Target, the tRNA threonylcarbamoyladenosine biosynthesis protein TsaE from a Thermoleophilia bacterium: MDAAHGSMTLRTLDETAMLGRALAEVLARGDLVLLRGEVGAGKTTLVRAVARGLGIADPIVSPTYLLAQRYQGRHPLLHIDAYRLSGADDEELGLLLDDAPDAVTMVEWPDALSAGLPPAQMAITIEILDSRERLLRFTSRPSRLTDLERHLGDLRDRYVHAAAERGGDT

Starting design, a 68-residue minibinder: SEWRDYFGSEQELLYWLKVFADFIFEFESRFGESSAAKKFKNWLLTVYADIFGFSDAEELYDFLETLQ

Predicted starting complex, target first:
Amino acid sequence: MDAAHGSMTLRTLDETAMLGRALAEVLARGDLVLLRGEVGAGKTTLVRAVARGLGIADPIVSPTYLLAQRYQGRHPLLHIDAYRLSGADDEELGLLLDDAPDAVTMVEWPDALSAGLPPAQMAITIEILDSRERLLRFTSRPSRLTDLERHLGDLRDRYVHAAAERGGDT
Amino acid sequence: SEWRDYFGSEQELLYWLKVFADFIFEFESRFGESSAAKKFKNWLLTVYADIFGFSDAEELYDFLETLQ
């Protein structure tokens, strides 16, 4: 059995919030979520949506100076911007990573580092289609993607399962 | 094994191990051995050791070195 694949399009912040709420229901402590996409694709916007679904009241800001931040919610959220690793202060990072098993970890992956990402609990690639529309591609362990499908609610009609995508590559 | 939750065959597992090796050694090349980069790399190895079905980060890293 291969890792599961899926895709969907999003056009509005409300739809992103719905996805974030669904992700917050399926993600568990110790989970790693990898986010990939060019600058402006919506990686941090998706992190904010998940954080709101976890009940985090704090504003989620792009780390300008800090590599990583931890937030308290239904599950703690560890947000890492891997692009900034080369200049980072290691004291804070080490402490945050020690607590990663007790958190949902979301990593914004730098475009320059990898042509491919191995699956984690979930990997999400965000592609800009136009000024509003984004295509999200999911690669995850099958149980996480199955659980996500159950929580998509009104978004379910926009979701395309891996079998259709794999078989449709003519 | 837990790797079967992610990969459908030993052939697929080996493919992703090679992809991960390329990533780890590219990471080392780009970020060097700074304390922050080393901590992050070791954390990734710990997470992926579980995903790939290795006992710990050191066992995984030793295997990745054989793939170079």

The binder laid two helices across a largely hydrophobic face of TsaE. The first followed the target's loop from Trp109 to Pro119, while the second covered strand residues including Leu32, Ile80 and Val107 and reached Asp90. The binder's N-terminal loop lay near the target's Arg141 and N-terminus.

All structures and binding effects here came from computation, not experiment. Each candidate was made from the baseline, meaning the best design up to that point, and compared with it. Replacements are always in the binder, and residues numbered above 68 always belong to the target.

The first candidate changed Phe20 to Glu and Phe31 to Leu, both in the first helix. Phe20 had rested on the target's Pro118, and Phe31 on Leu85, Ser86 and Leu113. It ranked far worse in silico, and no reliable binding pose emerged. A carboxylate is a poor substitute for a ring stacked against proline, although the smaller side chain at 31 could also have contributed.

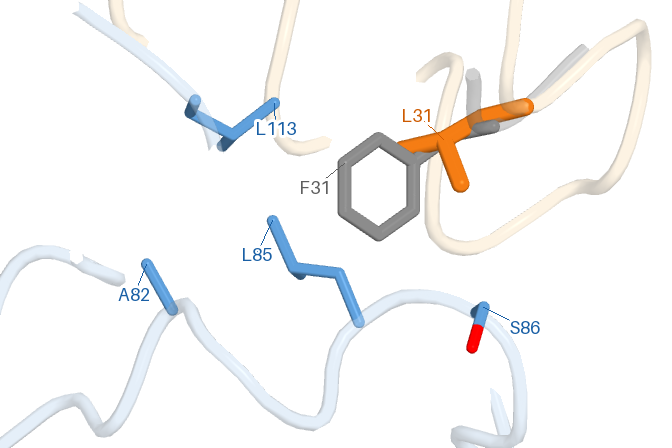
Phe31 to Leu, overlaid on the baseline pose near target Ala82, Leu85, Ser86 and Leu113, with the old side chain gray, the new one orange and target residues blue. Dashes in these pictures mark polar contacts in a single prediction; the discussion ignores those that don't recur across predictions.

Glu12 to Thr came together with Phe20 to Asp. Glu12 had sat against the target's Asp2, a like charge, while Phe20 covered Pro118. Predicted affinity was much lower, and the complex could not be modelled with confidence. Any relief from removing the repulsion was probably outweighed by putting a charge into a nonpolar contact.

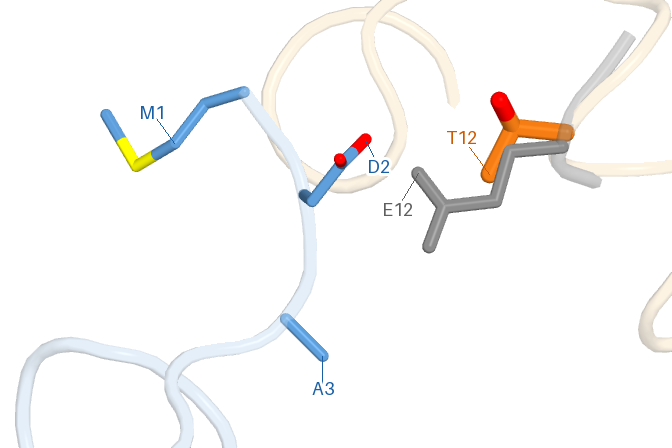
Glu12 to Thr, overlaid on the baseline pose beside target Met1, Asp2 and Ala3.

In the second helix, a candidate combined Lys39 to Leu with Phe40 to Glu. Lys39 had lain along the target's Asp90, and Phe40 had nestled among Ile80, Leu85, Val107 and Trp109. The predicted effect was strongly negative, with no dependable pose. Burying an acid in that greasy pocket seems the likelier problem, but a positive charge beside Asp90 was lost as well.

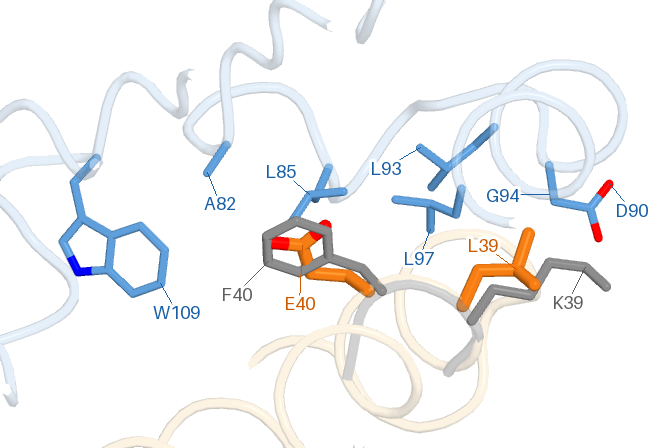
Phe40 to Glu and Lys39 to Leu, overlaid on the baseline pose with target Ala82, Leu85, Asp90, Leu93, Gly94, Leu97 and Trp109.

Next came Asp5 to Ser and Ala36 to Ser. Asp5, in the N-terminal loop, had formed a salt bridge with the target's Arg141, and Ala36, in the second helix, had touched Ala88. This pair ranked worse. Ser5 only grazed the target's Met1, Ser36 made faint contacts around Ala88, and the binder's Trp16 lost Pro119. The missing salt bridge was a plausible cause, though not separable from the change at 36.

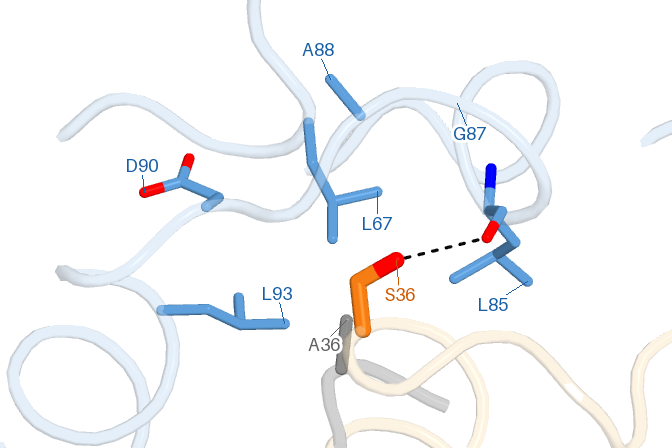
Ala36 to Ser, shown with target Leu67, Leu85, Gly87, Ala88, Asp90 and Leu93.

Val19 to Phe was paired with Tyr48 to Phe. Val19, in the first helix, had touched the target's Gly116. Tyr48, in the second, had leaned on Pro118 and hydrogen-bonded to its backbone. Predicted affinity was essentially unchanged, so the baseline stayed. Phe19 extended its reach to Leu117 and Pro118, while Phe48 met Pro118 and Ala120 without the hydrogen bond, and the binder's Trp43 lost Ile80. Either both replacements mattered little, or their gains and losses cancelled.

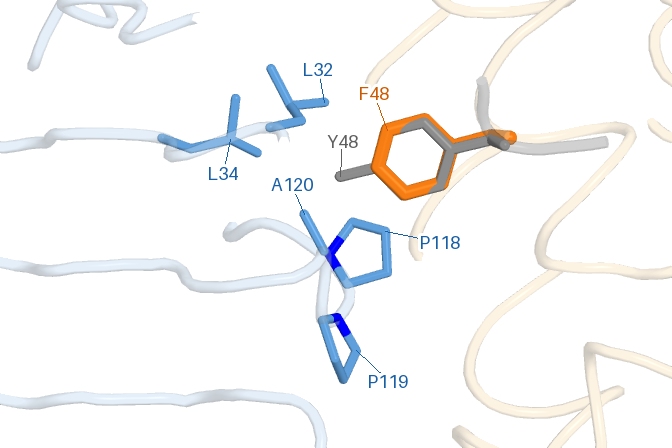
Tyr48 to Phe, shown with target Leu32, Leu34, Pro118, Pro119 and Ala120.

Another candidate changed Phe7 to Met and Phe20 to Arg. These rings had covered neighbouring target prolines, Phe7 on Pro119 and Phe20 on Pro118. It underperformed badly in silico and gave no trustworthy pose. Position 20 had now received both charges with similar results, which suggested a need for a nonpolar side chain, though a second replacement had always been present.

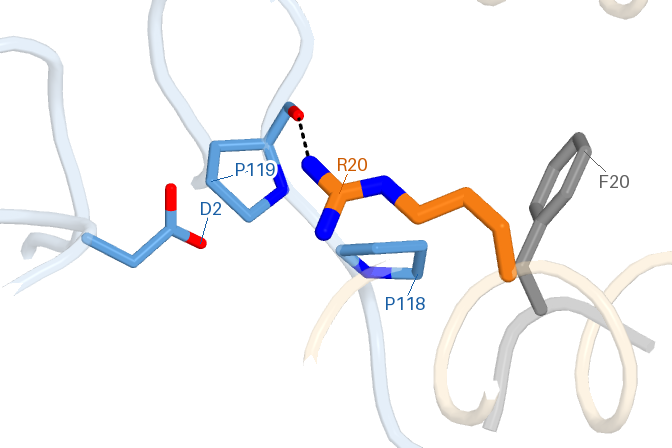
Phe20 to Arg, shown with target Asp2, Pro118 and Pro119.

Tyr48 to Leu was tried alone, at the residue that had both contacted Pro118 and bonded to its backbone. It was predicted to weaken binding. Leu48 made no consistent contact with the target, and the binder adopted a different pose. Leucine may have fitted this spot poorly, but the shift made a local explanation uncertain.

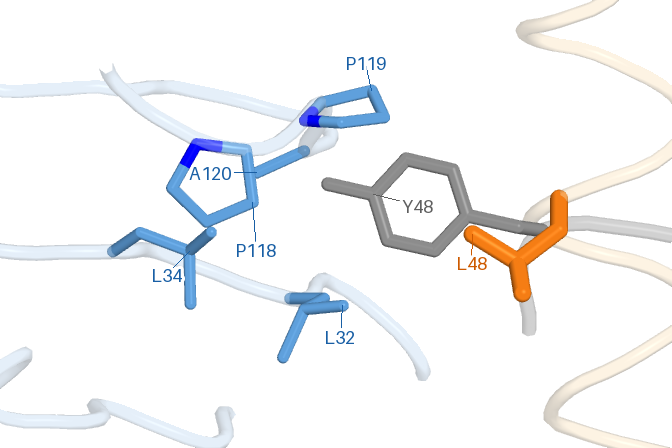
Tyr48 to Leu, shown with target Leu32, Leu34, Pro118, Pro119 and Ala120.

Asp5 to Ile, also alone, replaced the salt-bridge partner of Arg141. Predicted affinity was lower. Ile5 merely brushed the target's Asp2, and the binder's Tyr6 lost its contact with Ala120 and its hydrogen bond to Gln121. New contacts from the binder's Ala36 to Asp90 and Tyr48 to Leu117 evidently did not compensate. Together with the serine result, this suggested that the charge pair helped hold the loop in place.

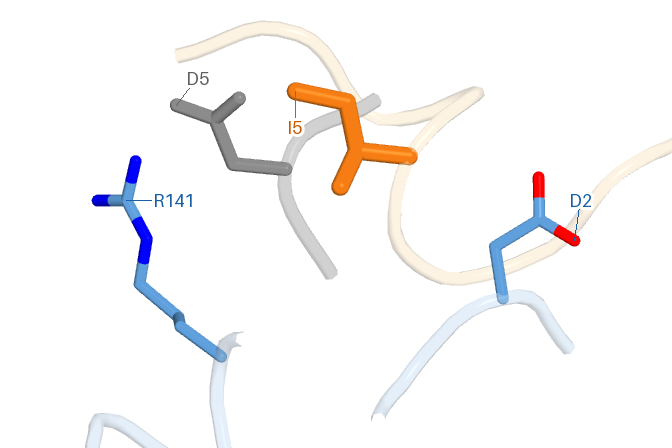
Asp5 to Ile, shown with target Asp2 and Arg141.

Phe23 to Met was combined with Ser35 to Val. Phe23, in the middle of the first helix, had pressed against Trp109 and Leu113, and Ser35, at the start of the second, had hydrogen-bonded to Asp90. The predicted effect was positive, and this candidate became the baseline. Met23 kept Trp109 and reached Ser114 and Pro118, while Val35 touched Asp89. The binder's Trp16 also gained Thr139, and its Tyr48 gained the target's Leu32 and Leu34. A flexible methionine may have let the helices settle more closely, though this candidate alone could not divide the credit.

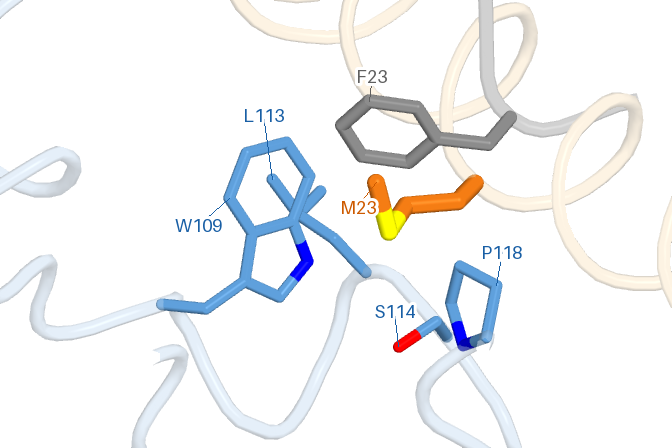
Phe23 to Met, shown with target Trp109, Leu113, Ser114 and Pro118.

On that baseline came Tyr48 to Ile. The tyrosine had been touching the target's Leu32, Leu34, Pro118 and Pro119, with hydrogen bonds to both proline backbones. The candidate ranked about the same and was not carried forward. Ile48 touched just Ala120. Elsewhere, the binder's Val19 and Met23 gained Leu117, while its Phe31 lost Leu85 and Leu113. Tyrosine's hydrogen bonds thus looked dispensable. The contacts did not explain why isoleucine was tolerated when leucine, on the earlier baseline, was not.

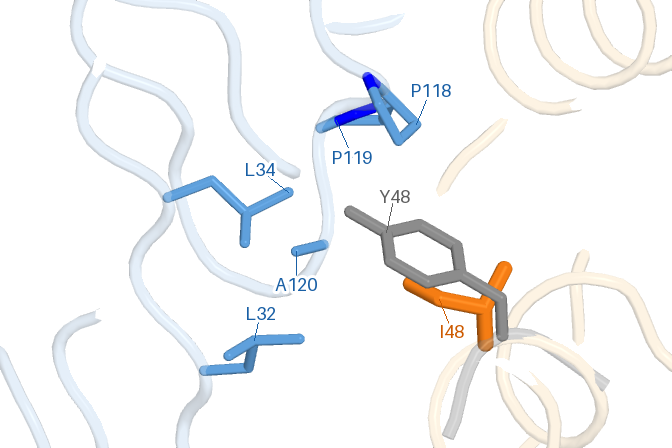
Tyr48 to Ile, shown with target Leu32, Leu34, Pro118, Pro119 and Ala120.

Met23 to Phe restored the original ring while keeping Val35. The methionine had been lying against Trp109, Ser114 and Pro118. This reversal was predicted to weaken binding greatly. Phe23 touched Trp109 and Leu117, but the binder's Trp16 lost Thr139, Tyr6 lost Ala120 and Phe40 lost Ala82. This isolated methionine as important, at least alongside Val35, perhaps because it adapted to a space where a rigid ring displaced other contacts.

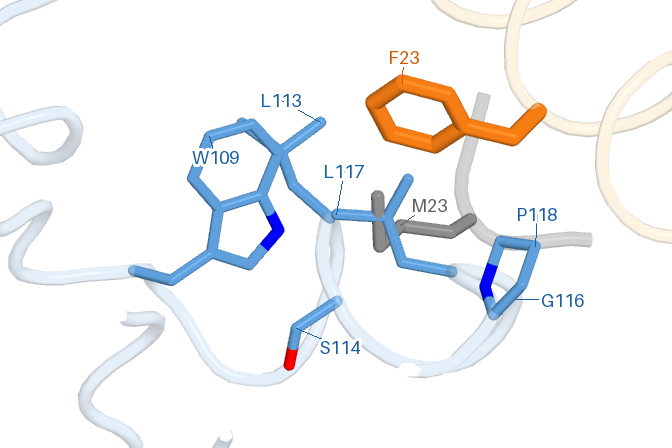
Met23 to Phe, shown with target Trp109, Leu113, Ser114, Gly116, Leu117 and Pro118.

Phe20 to Tyr and Phe40 to Thr were then made together. Phe20 had remained on Pro118, and Phe40 had filled the pocket of Ile80, Ala82, Leu85, Val107 and Trp109. The result ranked far worse, without a credible pose. Threonine probably left much of the pocket empty, and the added hydroxyl at 20 may have been unwelcome too.

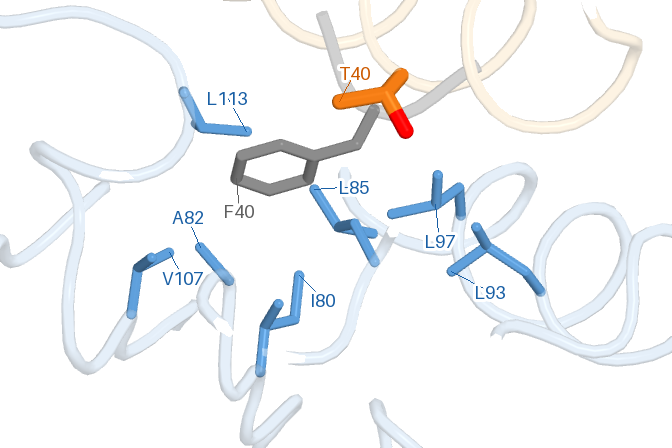
Phe40 to Thr, shown with target Ile80, Ala82, Leu85, Leu93, Leu97, Val107 and Leu113.

Trp16 to Asn changed a first-helix residue that had spanned Leu117, Pro118, Pro119 and Thr139. It underperformed in silico. Asn16 retained only Pro118, and the binder's Met23 traded Ser114 and Pro118 for Leu117. A small polar amide presumably could not cover the proline-rich surface as the broad indole had.

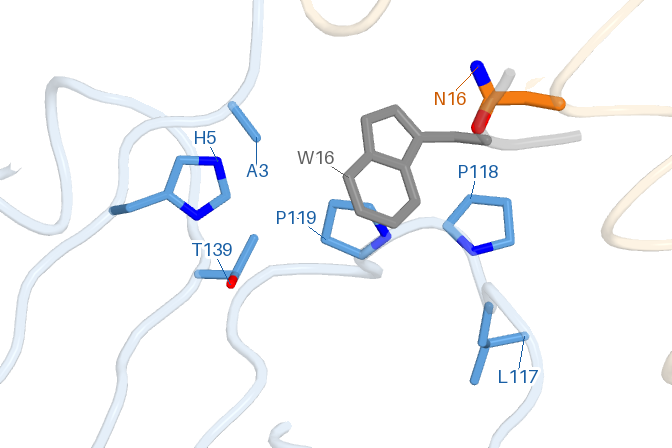
Trp16 to Asn, shown with target Ala3, His5, Leu117, Pro118, Pro119 and Thr139.

Phe40 to Trp put a larger ring into the pocket lined by Ile80, Ala82, Leu85, Val107 and Trp109. Predicted affinity was far lower. Trp40 kept all those neighbours and added Leu97, yet the binder's Trp16 lost Thr139, Phe31 lost Leu113 and Tyr48 lost the target's Leu34. The pocket seemed closely matched to phenylalanine, so that extra bulk disturbed the fit elsewhere even as local contact grew.

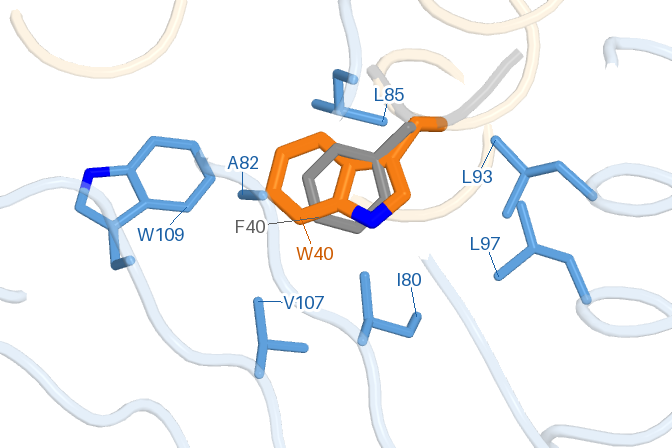
Phe40 to Trp, shown with target Ile80, Ala82, Leu85, Leu93, Leu97, Val107 and Trp109.

Phe31 to Tyr and Phe40 to Tyr each added a hydroxyl. Phe31 had been touching Tyr83, Leu85, Ser86 and Leu113, with Phe40 in its usual pocket. The predicted effect was large and negative. Tyr31 only skimmed the surface, and Tyr40 kept Ala82, Leu85 and Trp109 but lost Ile80 and Val107. Hydroxyls are costly to bury without a partner, which could explain the retreat of either ring. A new hydrogen bond from the binder's Glu26 to Ser114 did not offset it.

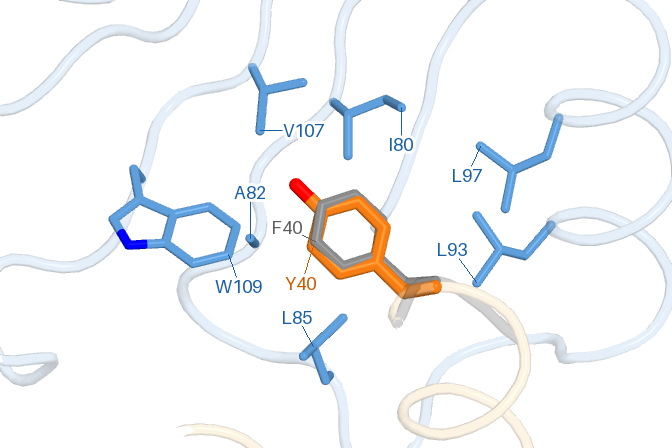
Phe40 to Tyr, shown with target Ile80, Ala82, Leu85, Leu93, Leu97, Val107 and Trp109.

Arg30 to Tyr altered a residue late in the first helix that had lain against Tyr83 and Leu113. This candidate outperformed the baseline in silico and replaced it. Tyr30 rested on Ala112 and Leu113, and the binder's Glu26 gained hydrogen bonds to Ser114 and the Ala115 backbone. Meanwhile, its Met23 lost Ser114 and its Tyr48 lost the target's Leu32 and Leu34. A flat ring likely suited this nonpolar patch better than a long charged chain.

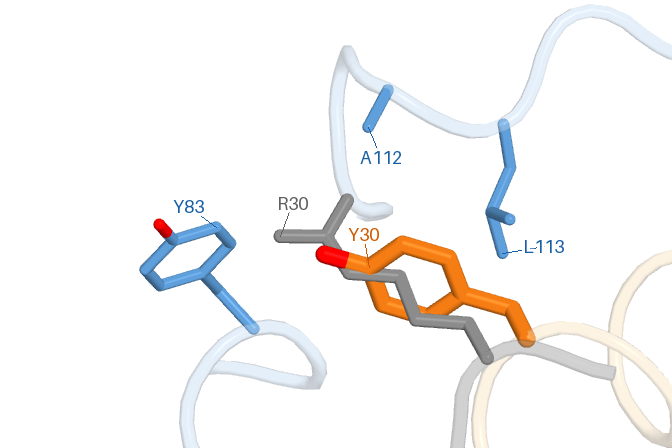
Arg30 to Tyr, shown with target Tyr83, Ala112 and Leu113.

That design was the best overall. Carrying Phe23 to Met, Arg30 to Tyr and Ser35 to Val, it ranked far better than the start and had a confidently predicted interface.

Final sequence: SEWRDYFGSEQELLYWLKVFADMIFEFESYFGESVAAKKFKNWLLTVYADIFGFSDAEELYDFLETLQ

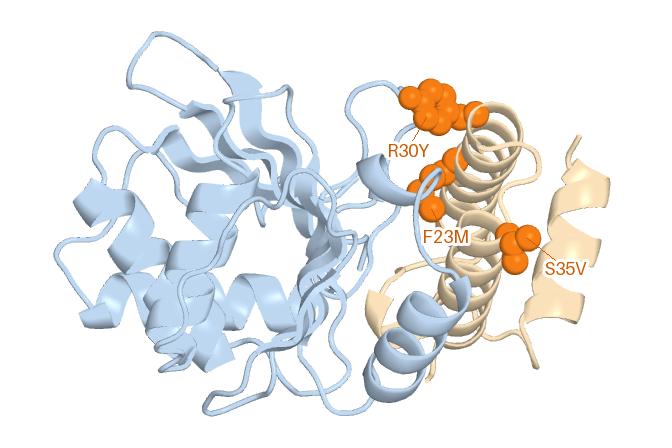
The final complex, with the target pale blue, the binder pale orange and side chains that differ from the start as orange spheres.

For this face of TsaE, the predictions favor hydrophobic side chains of well-matched shape. They favor Phe at binder position 40, in the pocket between Ile80, Leu85, Val107 and Trp109, and a broad Trp at 16 over Pro118 and Pro119. They also favor flexible Met at 23 beside Trp109, Tyr at 30 on Ala112 and Leu113, and an acid at 5 facing Arg141. Phe20 and Phe31 look worth keeping, although neither was changed alone. Trp43 covered much of the hydrophobic face but was never varied, and Val35 had no demonstrated benefit of its own. Position 48 appears more forgiving, with Phe and Ile tolerated in the backgrounds tried, though Leu was not. The predictions argue against charges at 20 or 40, hydroxyls on the rings at 20, 31 and 40, and shrinking or enlarging the side chain at 40, even when a larger one touches more of the target.